Mutations at the interface of a minibinder and an alpha/beta hydrolase

The target is an alpha/beta hydrolase family protein from Nonomuraea fuscirosea.

Target sequence: MRSLTAVSVPHLGAFAEALRTDPVQQEASTYMDVFRQPAPGPENMMLASGPPKLPGVDPAKCAEYFRRLSRPGALTGVLNWYRANDFEGYEQRVAVPTLFIASTKDPMVAPSGVRATKNRVTGPYRLENLDGLGHFIPEEAPDLTSRLLLRHLASVPS

Starting binder sequence: LRLRFFTDDGRILIIDFELDDPSDFGTARNITARLRDPETGEFTEEPVDNPFAYLNKPGYYPDFFPHPR

A model of the two together, with the target as the first chain:
Amino acid sequence: MRSLTAVSVPHLGAFAEALRTDPVQQEASTYMDVFRQPAPGPENMMLASGPPKLPGVDPAKCAEYFRRLSRPGALTGVLNWYRANDFEGYEQRVAVPTLFIASTKDPMVAPSGVRATKNRVTGPYRLENLDGLGHFIPEEAPDLTSRLLLRHLASVPS
Amino acid sequence: LRLRFFTDDGRILIIDFELDDPSDFGTARNITARLRDPETGEFTEEPVDNPFAYLNKPGYYPDFFPHPR
């Protein structure tokens, strides 16, 4: 038997429903329209702006992320996922034991998508909705994330 | 098109703009920027010449960034 752990981002079908129906998610996702603009516009904008300040993420880590994204083709590869994704067709439910680690203060994910993720899992399901964290949960709380992951893996029958 | 930034004092900077050439962000026009109080919904106009300067401006935090794999 295998398992699934999702961190920060809900089941994509639940997220797509929130995009369609929840003004909070719609407002939080306007950046996706910027990412979808044709290359190299978004790529050049992000490269020219230098390393971003990501809430809860160490500046040295932000610089490392920027260095990786500055390699030839890296940003375009990431942005092409957004360009190709109309958020349709994510109907498949998850049957394996699933842990979802989410954050109550994630500015990119509306609570409705977090709540709706349970409806997309038919197997055993656990939500850890962490209070006071942002979007970058593994960077903001690495020890807690590791403990939750290890607890989940220990609970999964093999 | 819209970008959002969170400020150090908890407000939200909202920047709306258009692109004459979508593949060249230097063609941004009709740029408006406003700071919105998330508790009251009230906003104050913010003069902005370059909306993309806020990506690394001290005290402003984008609510987006593509995460590397």

Every structure and effect described here comes from computational prediction rather than measurement.

Carrying R2E and L19D, the binder is predicted to bind far less well than the starting design, the initial reference. Its Arg2 forms a salt bridge with target Glu27 and contacts Thr30, while its Leu19 only grazes target Gln37. The variant has no reliable placement on the target. Glutamate beside Glu27 plausibly turns attraction into repulsion, although L19D may contribute.

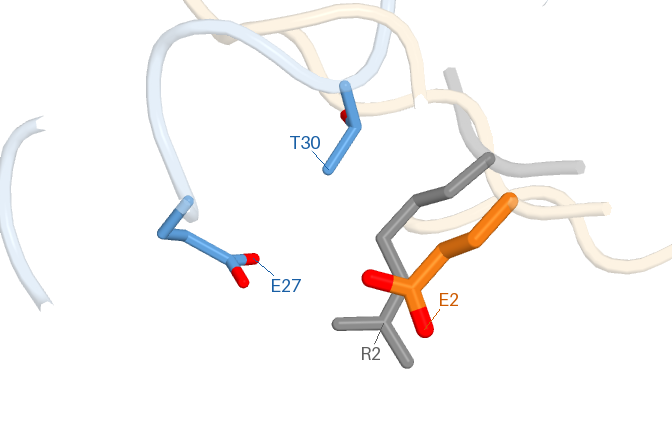
R2E on the reference pose near target Glu27 and Thr30, with the old side chain gray, the new one orange and target residues blue. The close-ups each come from a single predicted structure, whose polar contacts are dashed; a bond that most other predictions lack is treated as absent in the text.

The predicted change in binding for F6D with L19R is a large decrease. Binder Phe6, on the first strand, rests against target Pro107, and Leu19 lies in a loop at the edge of the interface. No dependable complex emerges. Aspartate would be a poor partner for the nonpolar proline ring, but either new charge could be responsible.

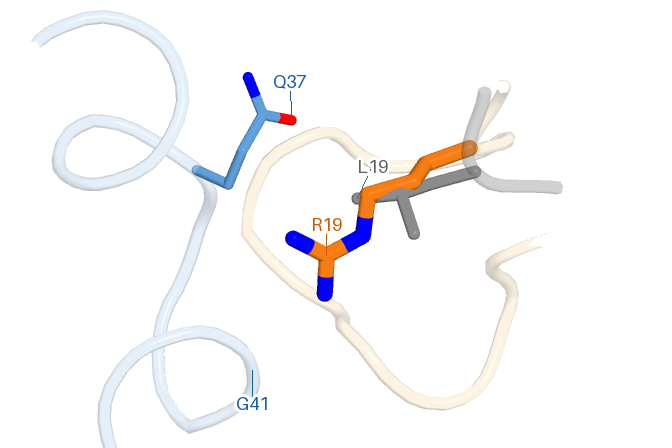
L19R on the reference pose near target Gln37 and Gly41.

What S23F and Y61R produce is much weaker predicted binding. Binder Ser23 sits against target Pro38 and shares a backbone hydrogen bond with Gly41, while binder Tyr61 lies on target Lys53 and Pro55. The variant's position is uncertain. Phenylalanine may crowd the close approach of the two backbones, and arginine may be repelled by Lys53.

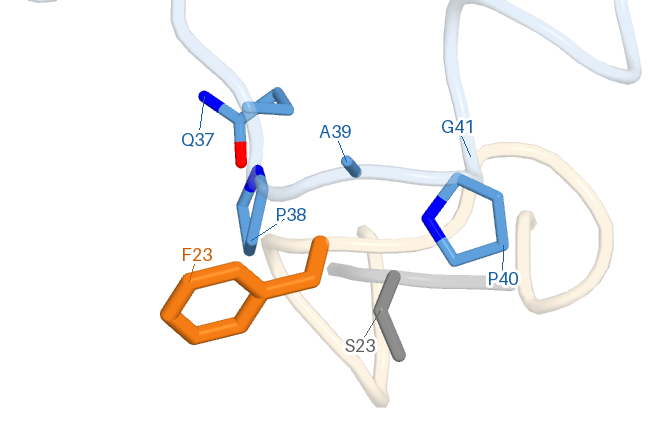
S23F on the reference pose beside target residues Gln37 to Gly41.

With L1Q and P68I, the binder is greatly impaired in predicted binding and lacks a credible pose. In the reference, its Leu1 contacts target Asp33 and Gln37, and its Pro68 contacts target Tyr65 and Leu69. Glutamine makes the first strand more polar, while isoleucine may loosen a tail that proline restrains.

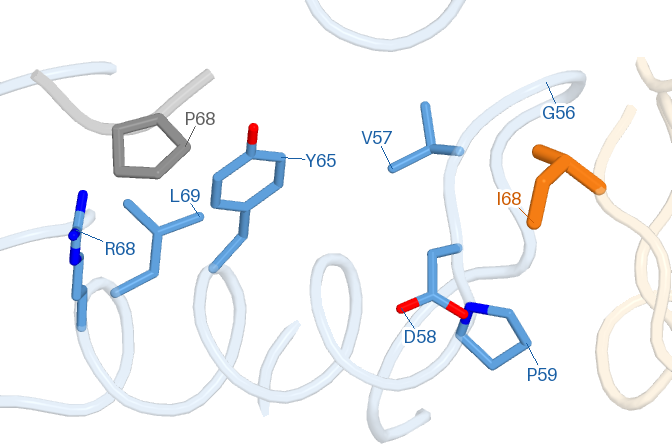
P68I on the reference pose near target Tyr65, Arg68 and Leu69.

For L1A with P68F, the computed change is also a steep decrease, again without a settled pose. Alanine offers less surface to target Asp33 and Gln37, and phenylalanine may not fit where proline meets target Tyr65. Since both designs alter the same pair of binder positions, neither reveals which matters more.

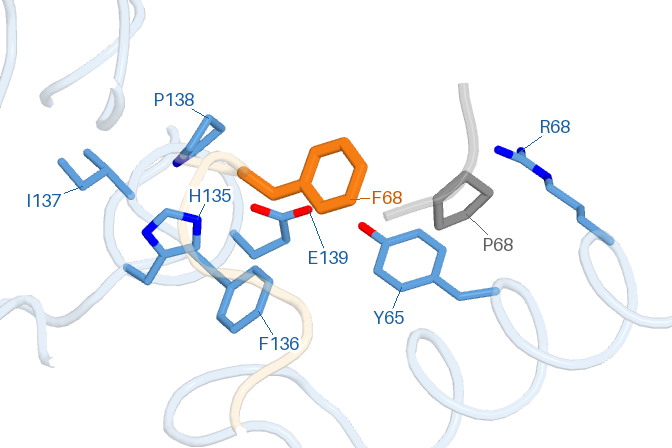
P68F on the reference pose near target Tyr65, Phe136 and Glu139.

R4K and F52Y produce essentially unaltered predicted binding, and the reference stays. Binder Arg4 contacts target Glu27 and Ala28 and hydrogen bonds to the Pro107 backbone. Lysine instead forms a salt bridge with Glu27 and hydrogen bonds to its backbone and to Thr30, while binder Arg2 loses its backbone bond to Thr30. These polar gains and losses may cancel. In the binder's helix, Tyr52 meets target Met45 as phenylalanine does.

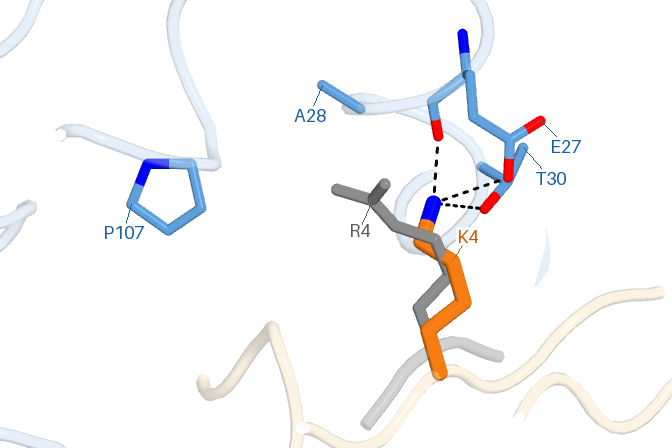
R4K near target Glu27, Ala28, Thr30 and Pro107.

Carrying L1G and R4M, the binder is expected to bind far more weakly than the reference, and it cannot be placed with confidence. Glycine removes the side chain facing target Asp33 and Gln37 and may fray the strand. Methionine lacks the positive charge that both arginine and lysine present near target Glu27. Either loss could account for the result.

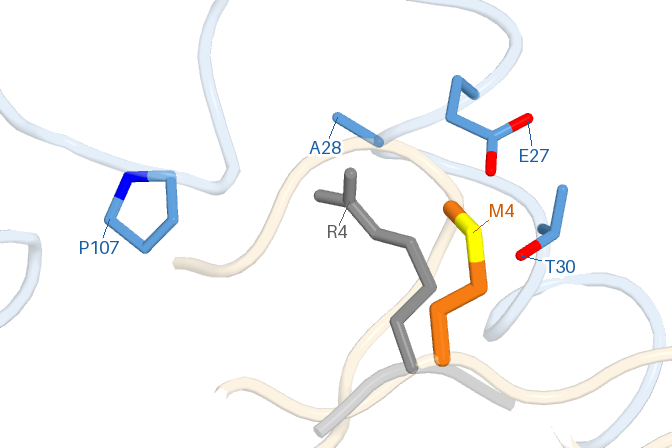
R4M on the reference pose near target Glu27, Thr30 and Pro107.

The predicted change for V48A with F65L is an increase in binding, and this design becomes the reference. Binder position 48 makes no persistent target contact before or after. Binder Phe65 lies against target Pro52, Leu54 and Leu69, whereas leucine only brushes Pro52 and Phe136. The pose shifts: binder Phe64 gains target Met46, binder Pro66 exchanges Phe35 for Leu54 and Phe136, and contacts with target Ala28 and Lys53 disappear. The smaller side chain may let its neighbors settle better, although an indirect effect of V48A remains possible.

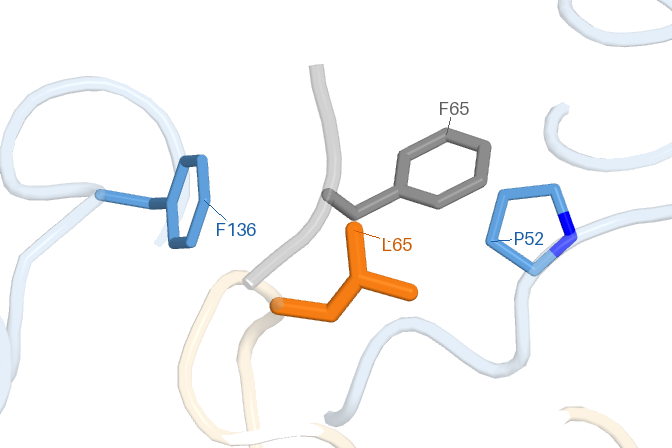
F65L near target Pro52 and Phe136, with the old binder laid onto the new pose.

What L1F and F25L produce is far weaker modelled binding. Binder Phe1 retains target Asp33 and Gln37 and adds Val34. However, binder Phe25 spans target Val34, Gln37, Gly41, Pro42 and Met45, and leucine reaches only Gly41 and Met45. Nearby, binder Pro22 moves from target Pro38 to Gln37. Poorer filling of this largely nonpolar site is a likely cause, though it is not isolated.

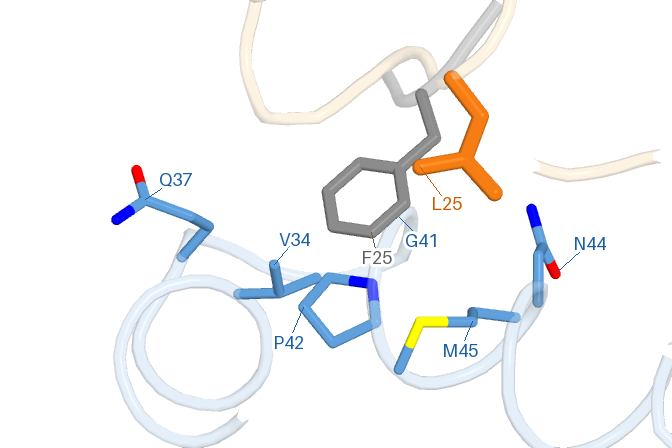
F25L among target Val34, Gln37, Gly41, Pro42 and Met45.

Bearing D63S and P66D, the binder is severely impaired in predicted binding, with no trustworthy pose. Its Asp63 makes only glancing contact with target Ala28, Tyr31 and Met108, whereas its Pro66 nestles against target Leu54, Pro55 and Phe136. Aspartate there would put a charge on a hydrophobic surface and free the backbone, which makes P66D the more plausible cause.

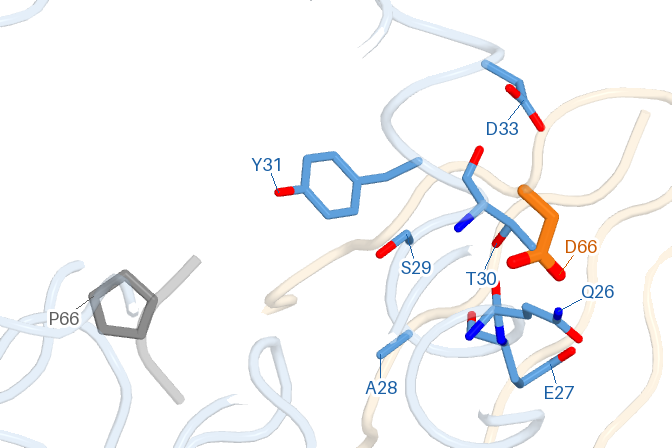
P66D on the reference pose, shown with target Glu27, Thr30, Tyr31 and Asp33.

The expected change for L55F with F64P is a large decrease in binding. Binder Leu55, in the helix, touches target Met45 and Ser49, and binder Phe64 covers target Tyr31, Phe35 and Met46. The variant has no well-defined position. Phenylalanine adds bulk to the helix, while proline removes a broad aromatic contact and constrains the loop.

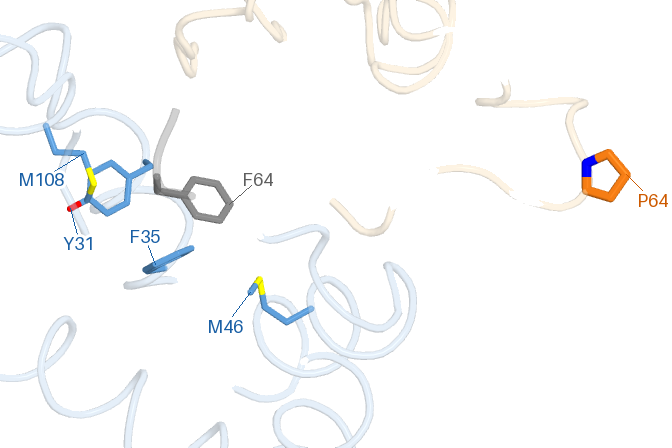
F64P on the reference pose near target Tyr31, Phe35, Met46 and Met108.

F52L and L55F produce tighter predicted binding, and both pass into the new reference. Binder Leu52 keeps the contact with target Met45. Binder Phe55 also meets Met45, reaches Ala48 and makes a backbone hydrogen bond to Ser49, which binder Asn56 no longer touches. Moving the ring along the helix may cover this surface better, although neither mutation can claim the gain alone. The result also points to F64P as the liability in the preceding design.

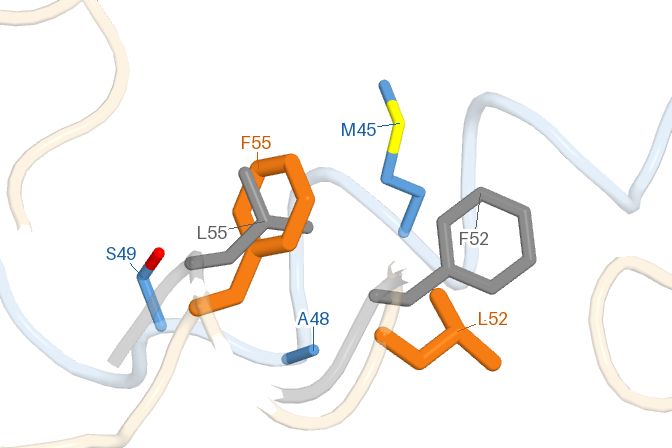
L55F and F52L near target Met45, Ala48 and Ser49.

Carrying F25Y and F55V, the binder falls far below the reference in predicted binding. Its Tyr25 preserves the phenylalanine's contacts and adds a hydrogen bond to the backbone of target Val34. Its Val55 still touches target Met45, Ala48 and Ser49, but without the hydrogen bond. The contacts scarcely explain so large a loss. Burying a hydroxyl may be costly, and valine is small and poorly suited to helices.

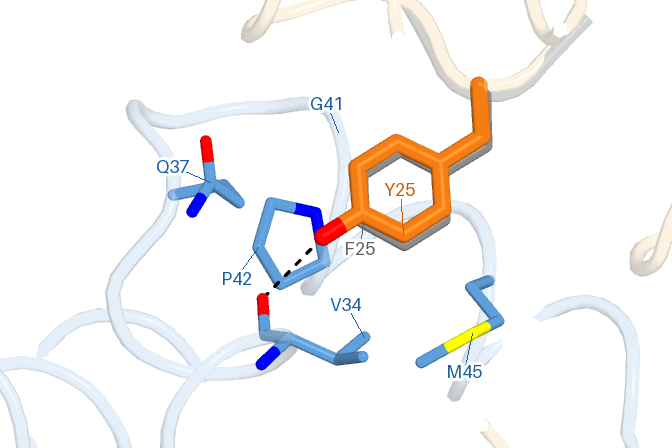
F25Y among target Val34, Gln37, Gly41, Pro42 and Met45.

For L35V with L65I, the computed change in binding is a sharp decrease. Binder position 35, on a strand, has no lasting target contact in either form. Binder Leu65 skims target Met46, Ser49 and Phe136, whereas isoleucine presses on Leu54 and Phe136. The pose shifts, binder Pro66 loses Leu54, and binder Phe55 loses Ala48 and its hydrogen bond to Ser49. Despite some new contacts elsewhere, isoleucine may displace useful neighbors, or L35V may disturb the fold.

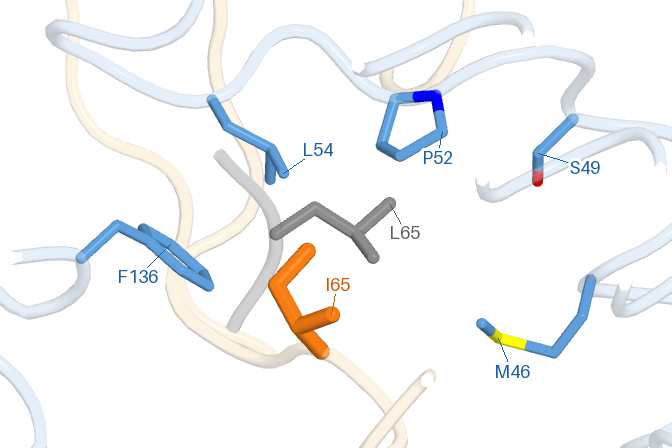
L65I near target Met46, Ser49, Pro52, Leu54 and Phe136.

What F6L and F25W produce is much weaker predicted binding. Binder Leu6 no longer holds target Pro107, and binder Trp25 keeps target Val34, Gly41 and Met45 but loses Gln37 and Pro42. In the shifted pose, binder Ser23 gives up target Pro38 and its backbone bond to Gly41. Tryptophan may push this loop away, with the lost Pro107 contact possibly adding to the cost.

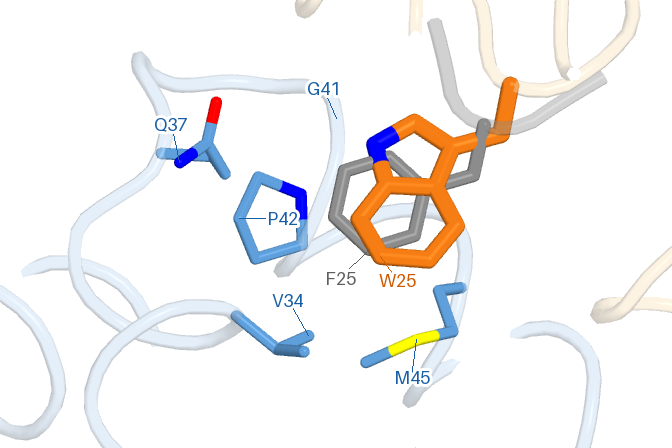
F25W among target Val34, Gln37, Gly41, Pro42 and Met45.

With L52Y and L65E, the binder is greatly impaired in predicted binding and has no convincing pose. Its Leu52 lies on target Met45, where tyrosine was tolerated earlier, albeit with different neighbors. Suspicion therefore falls mainly on binder Glu65, which would bring a charge close to target Met46 and Phe136.

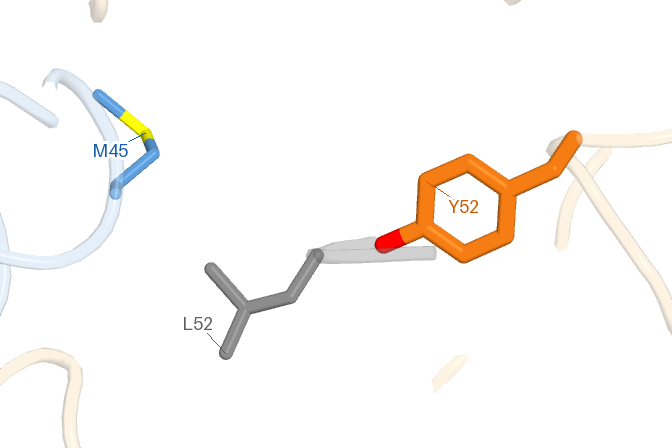
L52Y on the reference pose beside target Met45.

The best design carries V48A, F52L, L55F and F65L, and is predicted to bind far better than the start, with a confidently modelled interface.

Final binder sequence: LRLRFFTDDGRILIIDFELDDPSDFGTARNITARLRDPETGEFTEEPADNPLAYFNKPGYYPDFLPHPR

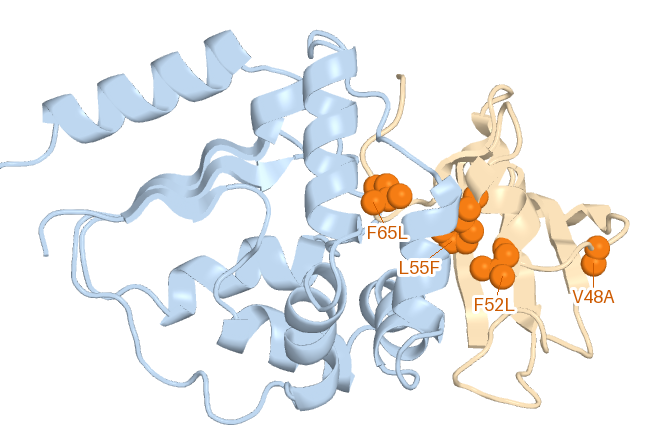
The final complex, with the target pale blue, the binder pale orange and side chains that differ from the start as orange spheres.

The predictions favor a mostly hydrophobic interface with a positive edge, although paired mutations leave each preference tentative. On the binder's first strand, they favor Arg2 and either arginine or lysine at position 4 facing target Glu27, leucines at 1 and 3 near target Val34, and Phe6 on target Pro107. Binder Ser23 keeps its loop close to target Gly41, and Phe25 fills the site between target Val34 and Met45, where designs with leucine, tyrosine or tryptophan all fare worse. Binder Leu52 and Phe55 together suit target Met45 and Ala48. In the tail, the favored arrangement is Phe64 against target Tyr31, Phe35 and Met46, a lightly engaged Leu65, and Pro66 against target Leu54 and Phe136. The predictions discourage negative charge near Glu27 or the nonpolar patches, extra bulk at binder position 23, isoleucine at 65, and removal of the tail's prolines or its Phe64 ring.